# An antibody Fv against a Pontibacter transcriptional regulator

An arginine stood out from a helix at this site, offering a positive charge, hydrogen-bond donors and a long stem to pack against. It belonged to the target, a transcriptional regulator from Pontibacter, or possibly one domain of it. Beside it lay a loop bearing proline, leucine and tyrosine.

Target sequence: MECPTQPLLWFFTAIRRDPRIGPSHIALYAALYRRWLEQAGTDPVLGYSHELMPAAKLCSSGTYHRVLRELHAYGYVRYVPSYNRLRPSQIFLHPESRGRK

Starting Fv: VH: DVQLQESGPSLVKPSQTLSLTCSVTGDSIKNHAWSWIRKFPGNRLEYMGYVYSFDITFYNPSLKSRISITRDTSKNQYYLDLNSVTTEDTATYYCANGALDYWGQGTLVTVSA VL: DIVLTQSPATLSVTPGNSVSLSCRASQSVYDYLHWYQQKSHESPRLLIKYAYELQSGIPSRFRGRGRGTRFRLSINSVETEDFGMYFCQQRRTVPFTFGGGTKLEIK

A model of the two together, with the target as the first chain:
């Protein structure tokens, strides 16, 4: 499969045979993608959980953080935690940024 | 290194369509968003909109019915069309990528009878 | 639309001194605020993204601070090459809006 031209189409193609991806993963990815588009398709999306959780219909921060870390671990986003408590984490969706570690 | 270059007419008559081309070299436009920005006399900047893959676009609501941004990946170019221009559309027009870290040199377009 | 108000409109400074430029948003933009420099006859140049992240190739004398509605751009020991216009921009929500600019000029 060639590198997809846009993250959302790529995401749904990639998850077709991935049993680890459930509704919460899809919801969080959609919330991230919407924000990403609102900033002209630029990385990163800032990990403000109080915005992202309601947008993804996630009820607890535990679920949010687990799902976000799983999206990262499975290769669907690149998640960079913040080492400064006053700064948000960063989430990268663009194929070039996501595939590079 | 990515480079962007605007081209098109420098003078357009009122009620006509302003059409500009941005030529991009040094990378493919395929998987990135590409923007148009303008600077009016008096140093006011306005973000006009962007185009992305599958021709996903966002347009500034102030320009919604007049603006079209398109691309041609085979030529590695993207385009601005602004319809029904008035003298208030006189500005320097810039192309830039989505992150606005690469800009063209800008082209002054004057709208005058 | 989110309105960005920059102050002062003009700032005169002797090279070697330090300055601070302000940008205030009409509603919270979190860290989605960026700073650009534009010198005469040049295109804008991105200086700072996400309120505080220095763009590659920008001297460390530039520093961004702030979050929410109040932001500052500081320039330690202004150099002659720093004179020109400075704009803030929010990218929290479309349409992305710019501030009216601050002109930094030689005293």
């Amino acid at each position: 499969m060639e590198c997809p031209t846009q993250p959302l189409l790529w995401f749904f193609t990639a998850i077709r045979r991935d049993p680890r991806i459930g509704p919460s993963h899809i919801a969080l990815y959609a919330a991230l993608y919407r924000r990403w588009l609102e900033q002209a398709g630029t990385d990163p999306v800032l990990g403000y959980s109080h915005e992202l959780m309601p947008a993804a219909k996630l009820c607890s921060s535990g679920t949010y953080h687990r799902v976000l870390r799983e999206l990262h671990a499975y290769g669907y986003v690149r998640y960079v935690p913040s080492y400064n408590r006053l700064r948000p984490s960063q989430i990268f969706l663009h194929p070039e940024s996501r595939g590079r570690k | 290194d990515v480079q962007l270059q605007e081209s098109g007419p420098s003078l357009v008559k009122p009620s006509q369509t302003l059409s500009l081309t941005c030529s991009v070299t040094g990378d493919s436009i395929k998987n990135h968003a590409w923007s148009w920005i303008r600077k009016f006399p008096g140093n006011r900047l306005e973000y006009m909109g962007y185009v992305y893959s599958f021709d996903i676009t966002f347009y500034n609501p102030s320009l919604k019915s007049r603006i079209s941004i398109t691309r041609d990946t085979s030529k590695n170019q993207y385009y601005l069309d602004l319809n029904s221009v008035t003298t208030e559309d006189t500005a320097t027009y810039y192309c830039a990528n989505g992150a606005l870290d690469y800009w063209g040199q800008g082209t002054l377009v004057t709208v005058s009878a | 639309d989110i309105v960005l108000t920059q102050s002062p409109a003009t700032l005169s400074v002797t090279p070697g001194n330090s300055v601070s430029l302000s940008c205030r948003a009409s509603q919270s933009v979190y860290d989605y605020l960026h700073w650009y420099q534009q010198k005469s006859h040049e295109s804008p140049r991105l200086l700072i993204k996400y309120a505080y992240e220095l763009q590659s190739g920008i001297p460390s004398r530039f520093r961004g601070r702030g979050r929410g509605t109040r932001f500052r751009l500081s320039i330690n020991s202004v150099e002659t090459e720093d004179f020109g216009m400075y704009f803030c921009q929010q990218r929290r929500t479309v349409p992305f809006t710019f501030g009216g600019g601050t002109k930094l000029e030689i005293k």

All structures and outcomes here were predicted by a model, and real binding may differ. Numbering is sequential along each chain. Antibody residues are marked heavy or light, and unmarked residues, such as that arginine, Arg35, are the target's. Each candidate was built on the working design, the best up to that point, and compared with it.

## The central tyrosines and the heavy-chain edge

The first candidate combined heavy Y50L with light Y32L. Heavy Tyr50 had hydrogen-bonded to the Leu37 backbone and rested on Ala40, while light Tyr32 had packed against and hydrogen-bonded to Arg35 and Leu46, the latter through its backbone. The variant was predicted to be strongly affinity-lowering. It could not be placed reliably on the target. Leucine has neither a ring nor a hydroxyl, so both chains may have lost an anchor.

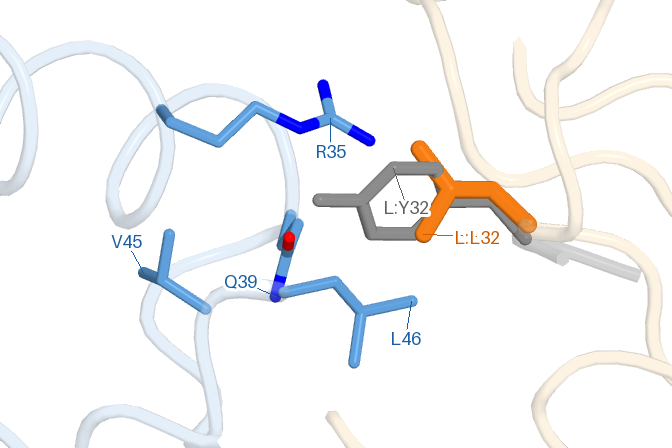
Light Y32L near Arg35, Gln39 and Leu46, with the old side chain gray, the new one orange and the target's residues blue. The close-ups each come from a single predicted structure, whose polar contacts are dashed; the text follows the consensus of the predictions, so the two can differ.

Light Y32L/Y50W/R92Q changed the same light tyrosine and two nearby residues. Light Tyr50 had covered Pro44 and Leu46 and hydrogen-bonded to Gln39 and the Pro44 backbone. Light Arg92 had paired with Glu51 and bonded through its backbone to Arg35, despite their like charges. Predicted binding went down. The binding position was again uncertain, and no single replacement could be blamed.

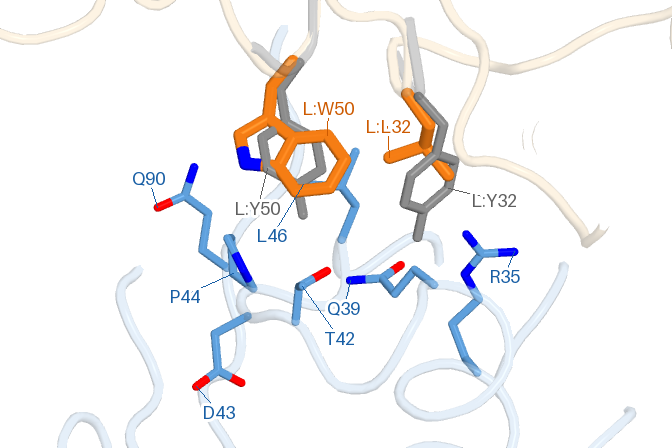
Light Y32L/Y50W laid onto the earlier pose, near Arg35, Pro44 and Leu46.

Heavy A33V came with light Y32N/F96Y. Heavy Ala33 had touched Ala40, light Tyr32 had bridged Arg35 and Leu46, and light Phe96 had lain across Glu38, Gln39 and Ala40. Modelled recognition was far poorer than in the working design. No dependable arrangement emerged, though asparagine seemed too short to do the tyrosine's job.

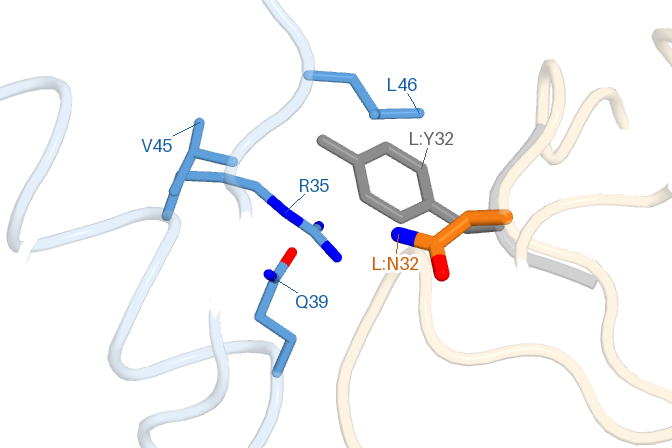
Light Y32N laid onto the earlier pose, near Arg35, Gln39 and Leu46.

Heavy K30R exchanged a CDR-H1 lysine that had made no lasting contact with the target. Affinity was estimated to be lower. The complex was poorly defined, and the contacts did not explain why so conservative a change should matter. The starting Fv remained the working design.

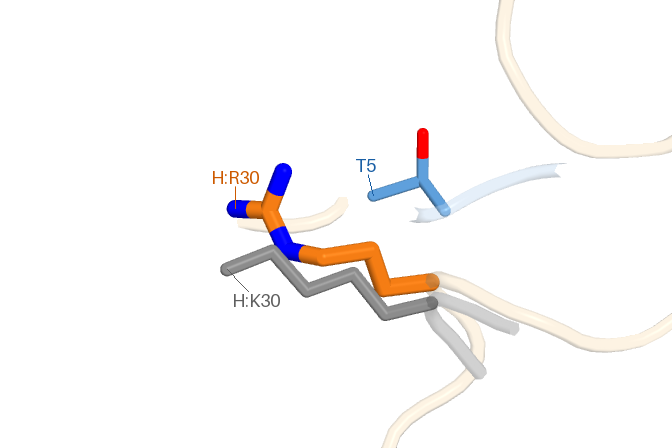
Heavy K30R laid onto the earlier pose, near Thr5.

## The light chain around Leu46

In light D31L/F96W, light Asp31 had hydrogen-bonded to Tyr48 and formed a salt bridge with Arg87, and light Phe96 had covered Glu38 to Ala40. The model showed an improvement, and both replacements were carried forward. Light Leu31 packed on Pro88 and bonded to Tyr48 through its backbone. Light Trp96 stayed on Gln39 and Ala40 and bonded to the Glu38 backbone. Elsewhere, heavy Asp27 no longer sat near the like-charged Glu96. Nonpolar packing may have been worth more than the salt bridge, but neither replacement was tested alone.

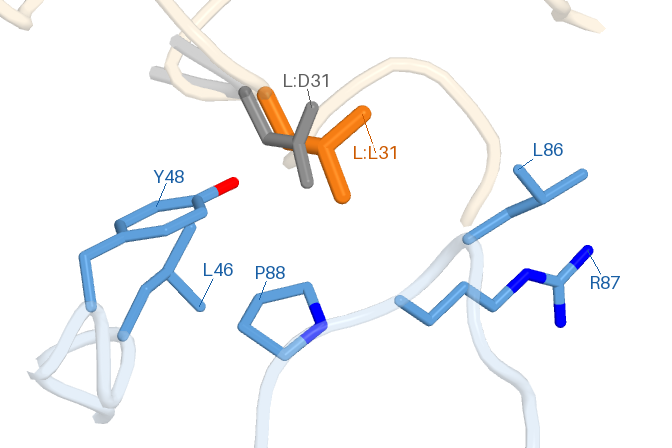
Light D31L near Tyr48, Arg87 and Pro88.

Light R91I replaced a CDR-L3 arginine that by then held Arg35 only through its backbone. Predicted affinity stood level with that of the working design, which was kept. Isoleucine made the same backbone bond, suggesting that the arginine side chain added little.

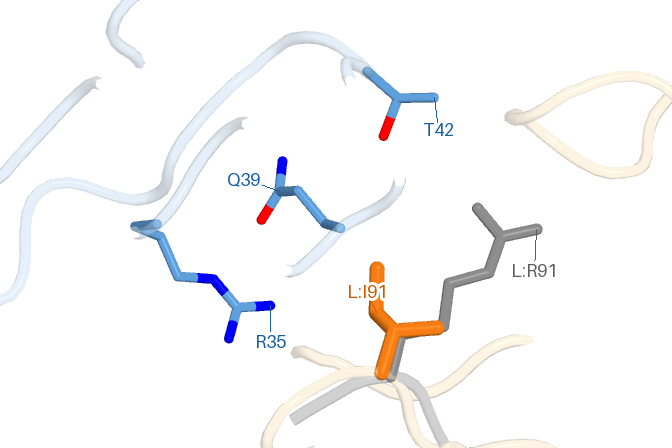
Light R91I near Arg35, Gln39 and Thr42.

Light Y32D/Y52F altered two tyrosines. Light Tyr32 had been bonded to Arg35 and the Leu46 backbone and packed on both residues and Tyr48, while light Tyr52 had leaned on Arg87. The pair was predicted to be affinity-lowering. Light Asp32 formed a salt bridge with Arg35 but lost the loop contacts, and light Phe52 only grazed Arg87. A charge pair apparently could not make up for the lost packing.

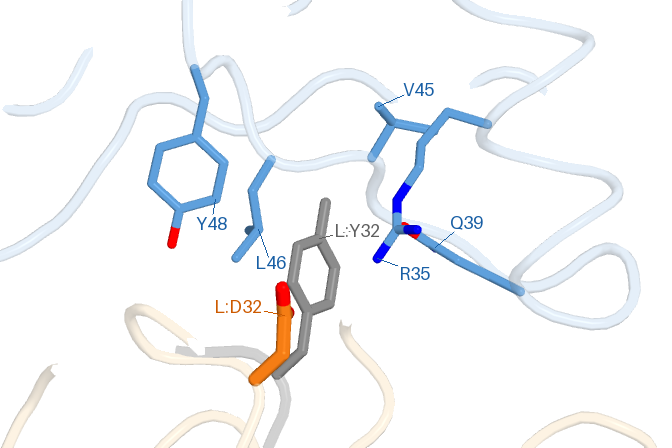
Light Y32D near Arg35, Leu46 and Tyr48.

Light Y50L replaced the CDR-L2 tyrosine that covered Pro44 and Leu46 and bonded to the Pro44 backbone. Computed binding went up, and the leucine joined the working design. It kept the packing on both residues without the hydrogen bond. This nonpolar patch probably needed a well-fitting hydrophobic partner more than a hydroxyl.

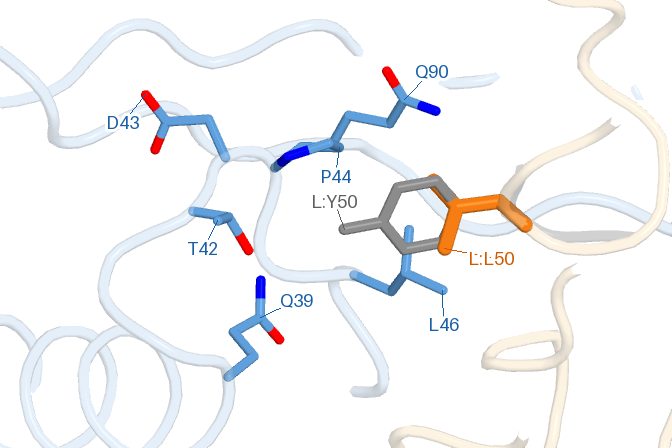
Light Y50L near Gln39, Pro44 and Leu46.

In light Y30F/V94A, light Tyr30 had packed on Tyr48 and Glu51 and hydrogen-bonded to the latter, while light Val94 had only brushed Glu38. Predicted recognition was about equal to that of the working design, so neither was kept. Light Phe30 lay against Leu46, Tyr48 and Pro88, and the light Ala94 backbone bonded to Glu38. These gains may have offset the loss of the Glu51 bond and of light Tyr32's bond to Leu46.

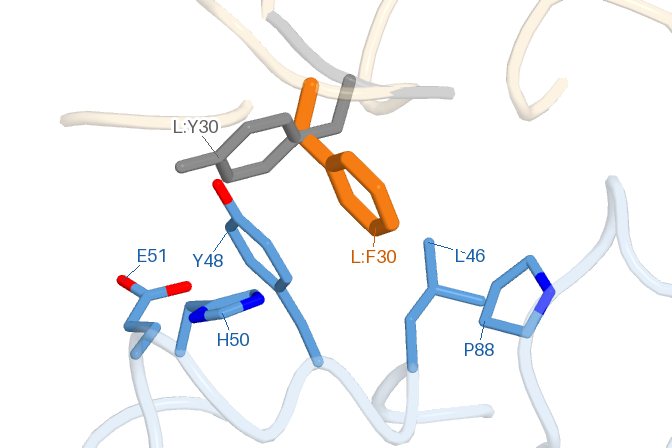
Light Y30F near Leu46, Tyr48, Glu51 and Pro88.

## The heavy chain around Trp36 and Leu37

Heavy Y50L/F54D was combined with light Y52F. Heavy Tyr50 had held the Leu37 backbone and Ala40, heavy Phe54 had packed on Gln6 and Leu9, and light Tyr52 had rested on Arg87. Affinity was estimated to be lower. The Fv settled in a different orientation, with heavy Asp54 salt-bridged to Arg34 and Arg35, heavy Leu50 skimming Gln39 and Leu46, and light Phe52 making no steady contact. The new charge may have drawn a loosened Fv toward the arginines.

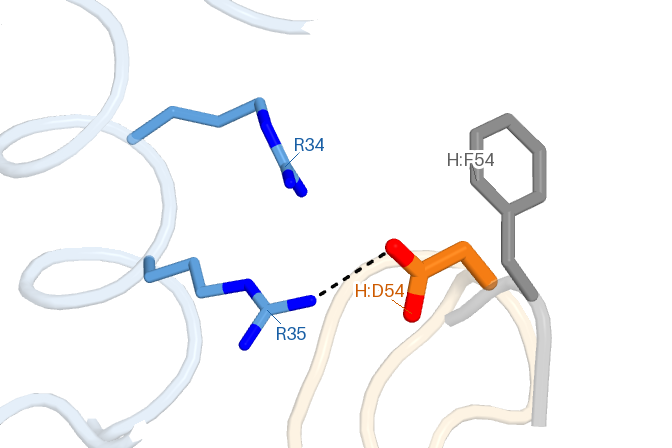
Heavy F54D near Arg34 and Arg35, with the old binder laid onto the new pose.

Heavy F54Y with light L50F changed the residues lying on Gln6 and Leu9 and on Pro44 and Leu46, respectively. The model showed essentially no change, and the working design stayed. Both rings kept their predecessors' partners, and heavy Lys30 gained a salt bridge with Glu2. Both patches seemed to tolerate some variation as long as they remained covered.

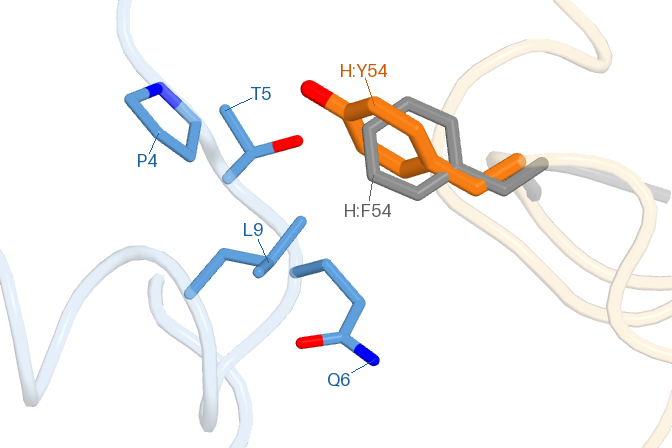
Heavy F54Y near Gln6 and Leu9.

Heavy Y50Q/A99N came with light Y30L. Heavy Tyr50 had engaged Leu37 and Ala40, heavy Ala99 had just reached Thr42, and light Tyr30 had met Tyr48 and Glu51. Predicted affinity fell below that of the working design. Heavy Gln50 bonded to the Ala40 backbone instead of Leu37, heavy Asn99 packed on Thr42, and light Leu30 kept only Tyr48. Neighbouring heavy Tyr52 lost Gln6 and Leu37, so disturbed CDR-H2 packing may have contributed.

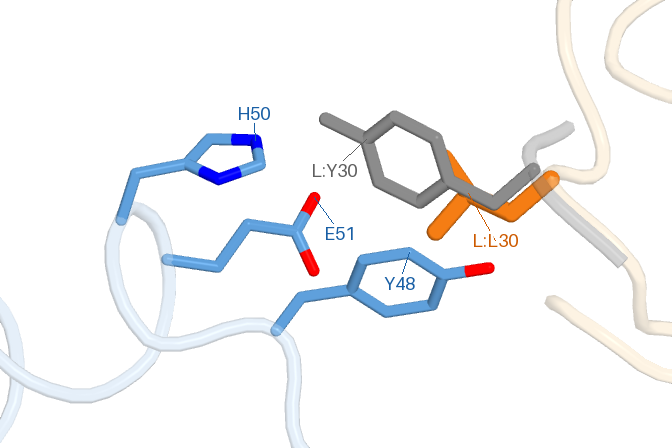
Light Y30L near Tyr48 and Glu51.

Heavy Y52Q replaced only the ring that packed on Gln6, Trp36 and Leu37. It was predicted to be affinity-lowering. Glutamine made only glancing contact with Leu37, Ala40 and Gly41. A flexible, polar side chain was presumably a poor substitute for a broad ring on this largely hydrophobic helix face.

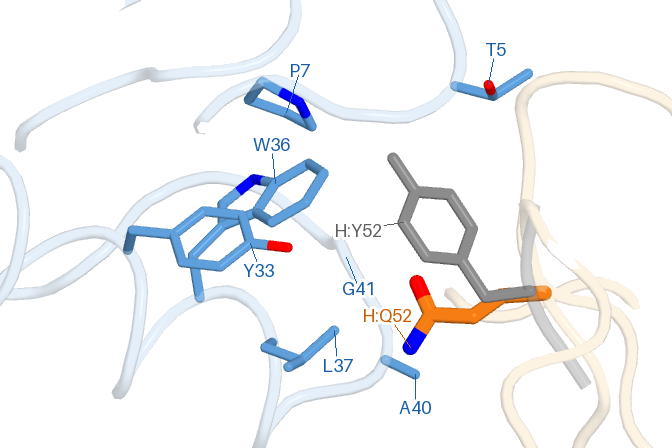
Heavy Y52Q near Trp36, Leu37, Ala40 and Gly41.

In heavy A33F/I56V, heavy Ala33 had touched Ala40 and heavy Ile56 had packed on Leu37. Computed binding was flat, and neither was adopted. Heavy Phe33 spread over Trp36, Leu37, Ala40 and Gly41, but heavy Val56 lost contact, and heavy Asn31 and heavy His32 both let go of His94. There was room for a ring, though the losses may have cancelled its benefit.

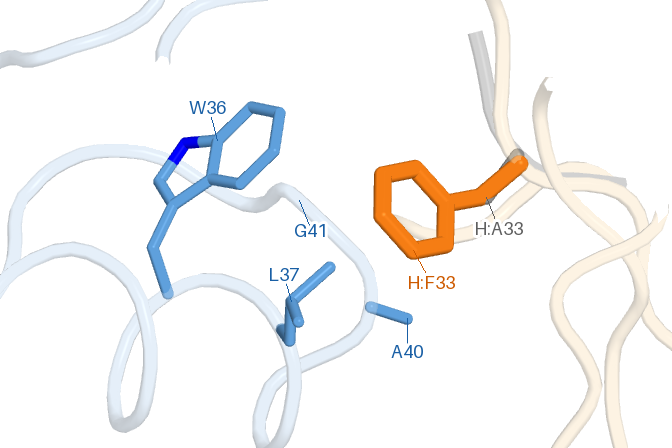
Heavy A33F near Trp36, Leu37, Ala40 and Gly41.

## CDR-H1 and the light chain around Arg35 and Gln39

Heavy H32K was combined with light R91G/W96F. Heavy His32 had packed on His94, the light Arg91 backbone had bonded to Arg35, and light Trp96 had covered Gln39 and Ala40. Modelled recognition improved, and all three entered the working design. Heavy Lys32 kept His94 and added a salt bridge with Glu96. Light Gly91 hardly reached Gln39, while the restored light Phe96 packed as the tryptophan had. Light Tyr32 left Arg35 and hydrogen-bonded to Gln39. The new charge pair and the space freed by glycine were both plausible causes, but they could not be separated.

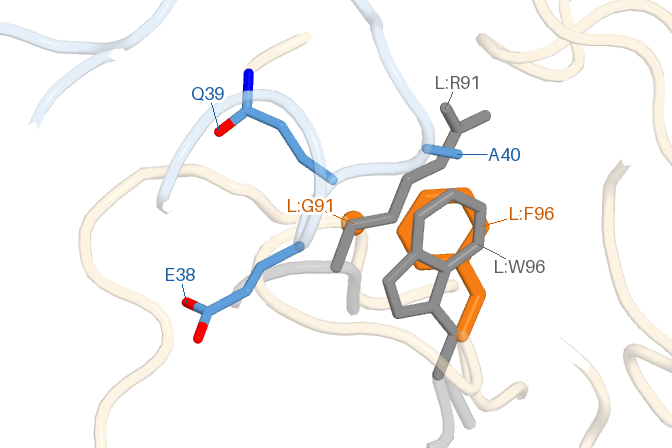
Light R91G/W96F near Glu38, Gln39 and Ala40.

Light R92K replaced the arginine that paired with Glu51, sat near Arg35 and bonded to it through the backbone. Estimated affinity was close to that of the working design, which was retained. Lysine kept only the backbone bond, so losing an attraction and a repulsion together may have evened out.

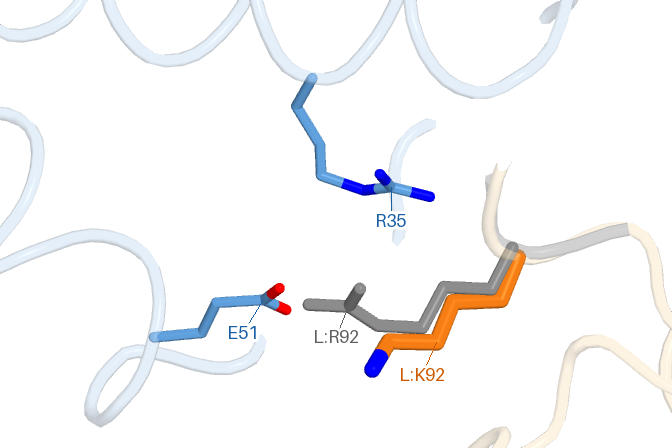
Light R92K near Arg35 and Glu51.

Light Y32H/Y52S/R92H changed all three light-chain loops. Light Tyr32 had held Gln39 and Leu46, light Tyr52 had packed on Arg87, and light Arg92 had engaged Arg35 and Glu51. The model showed a regression. Light Ser52 hydrogen-bonded to Arg87, and light His92 to Arg35 and Glu51, but light His32 retained only packing on Leu46, and light Leu50 lost that residue. The new polar contacts apparently did not repay the weaker hold on the loop.

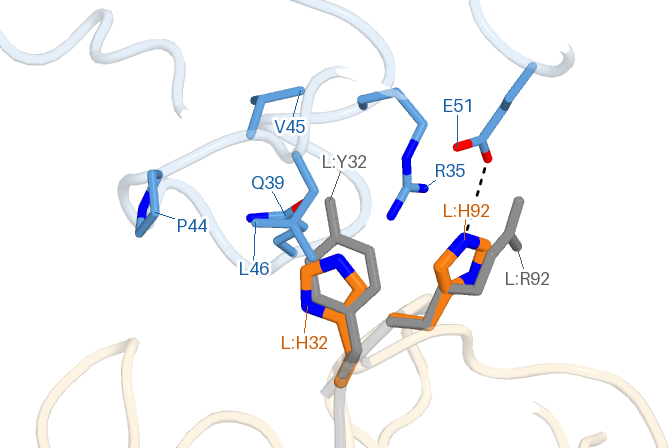
Light Y32H/R92H near Arg35, Gln39, Leu46 and Glu51.

In light Y32F/G91R, light Tyr32 had packed on Gln39 and Leu46 and hydrogen-bonded to Gln39 and the Leu46 backbone, while light Gly91 had scarcely touched Gln39. Predicted affinity stood far below that of the working design. Light Phe32 packed on Arg35, Gln39 and Leu46 without either bond, and light Arg91 bonded to the Gln39 backbone. Heavy-chain contacts with Pro7 and Thr42 also disappeared. Earlier working designs had tolerated light Arg91, which cast suspicion on the missing hydroxyl, although the returning arginine may have contributed.

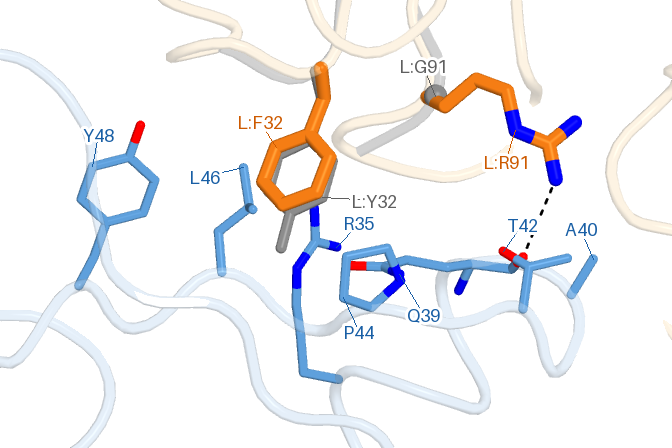
Light Y32F/G91R near Arg35, Gln39 and Leu46.

## The interface as a whole

The best design carried heavy H32K and light D31L/Y50L/R91G. It was predicted to bind far better than the starting Fv, with a confidently modelled interface.

Final Fv: VH: DVQLQESGPSLVKPSQTLSLTCSVTGDSIKNKAWSWIRKFPGNRLEYMGYVYSFDITFYNPSLKSRISITRDTSKNQYYLDLNSVTTEDTATYYCANGALDYWGQGTLVTVSA VL: DIVLTQSPATLSVTPGNSVSLSCRASQSVYLYLHWYQQKSHESPRLLIKLAYELQSGIPSRFRGRGRGTRFRLSINSVETEDFGMYFCQQGRTVPFTFGGGTKLEIK

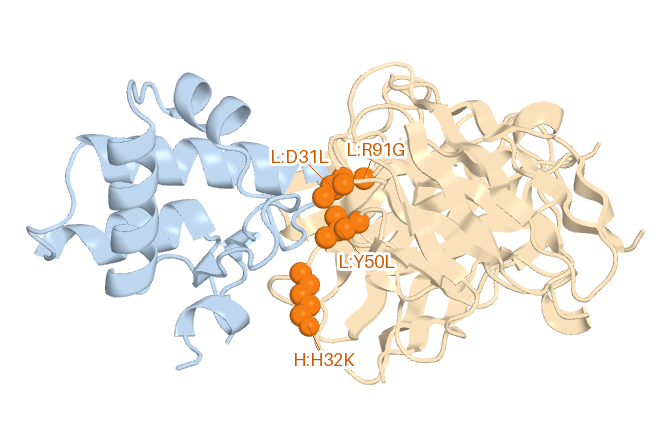
The final complex, with the target pale blue, the Fv pale orange and the side chains that differ from the start as orange spheres.

The predictions favored tyrosine at light 32, packing on Gln39 and Leu46 and hydrogen-bonding to both. Every candidate that replaced it fared worse, although each carried other replacements too. The same pattern and caveat applied to heavy Tyr50, on Leu37 and Ala40, and to light Tyr52, on Arg87. Single replacements gave the firmest evidence, favoring the ring at heavy 52 against Trp36 and leucine over tyrosine at light 50 against Pro44 and Leu46.

Around that core, the model favored leucine at light 31 on Pro88, lysine at heavy 32 toward Glu96 and glycine at light 91, all gained in combinations. It accepted phenylalanine or tryptophan at light 96 over Gln39 and Ala40, and arginine or lysine at light 92. It argued against arginine at heavy 30, against trading the central rings for smaller polar side chains, and against giving up packing for a salt bridge to Arg35.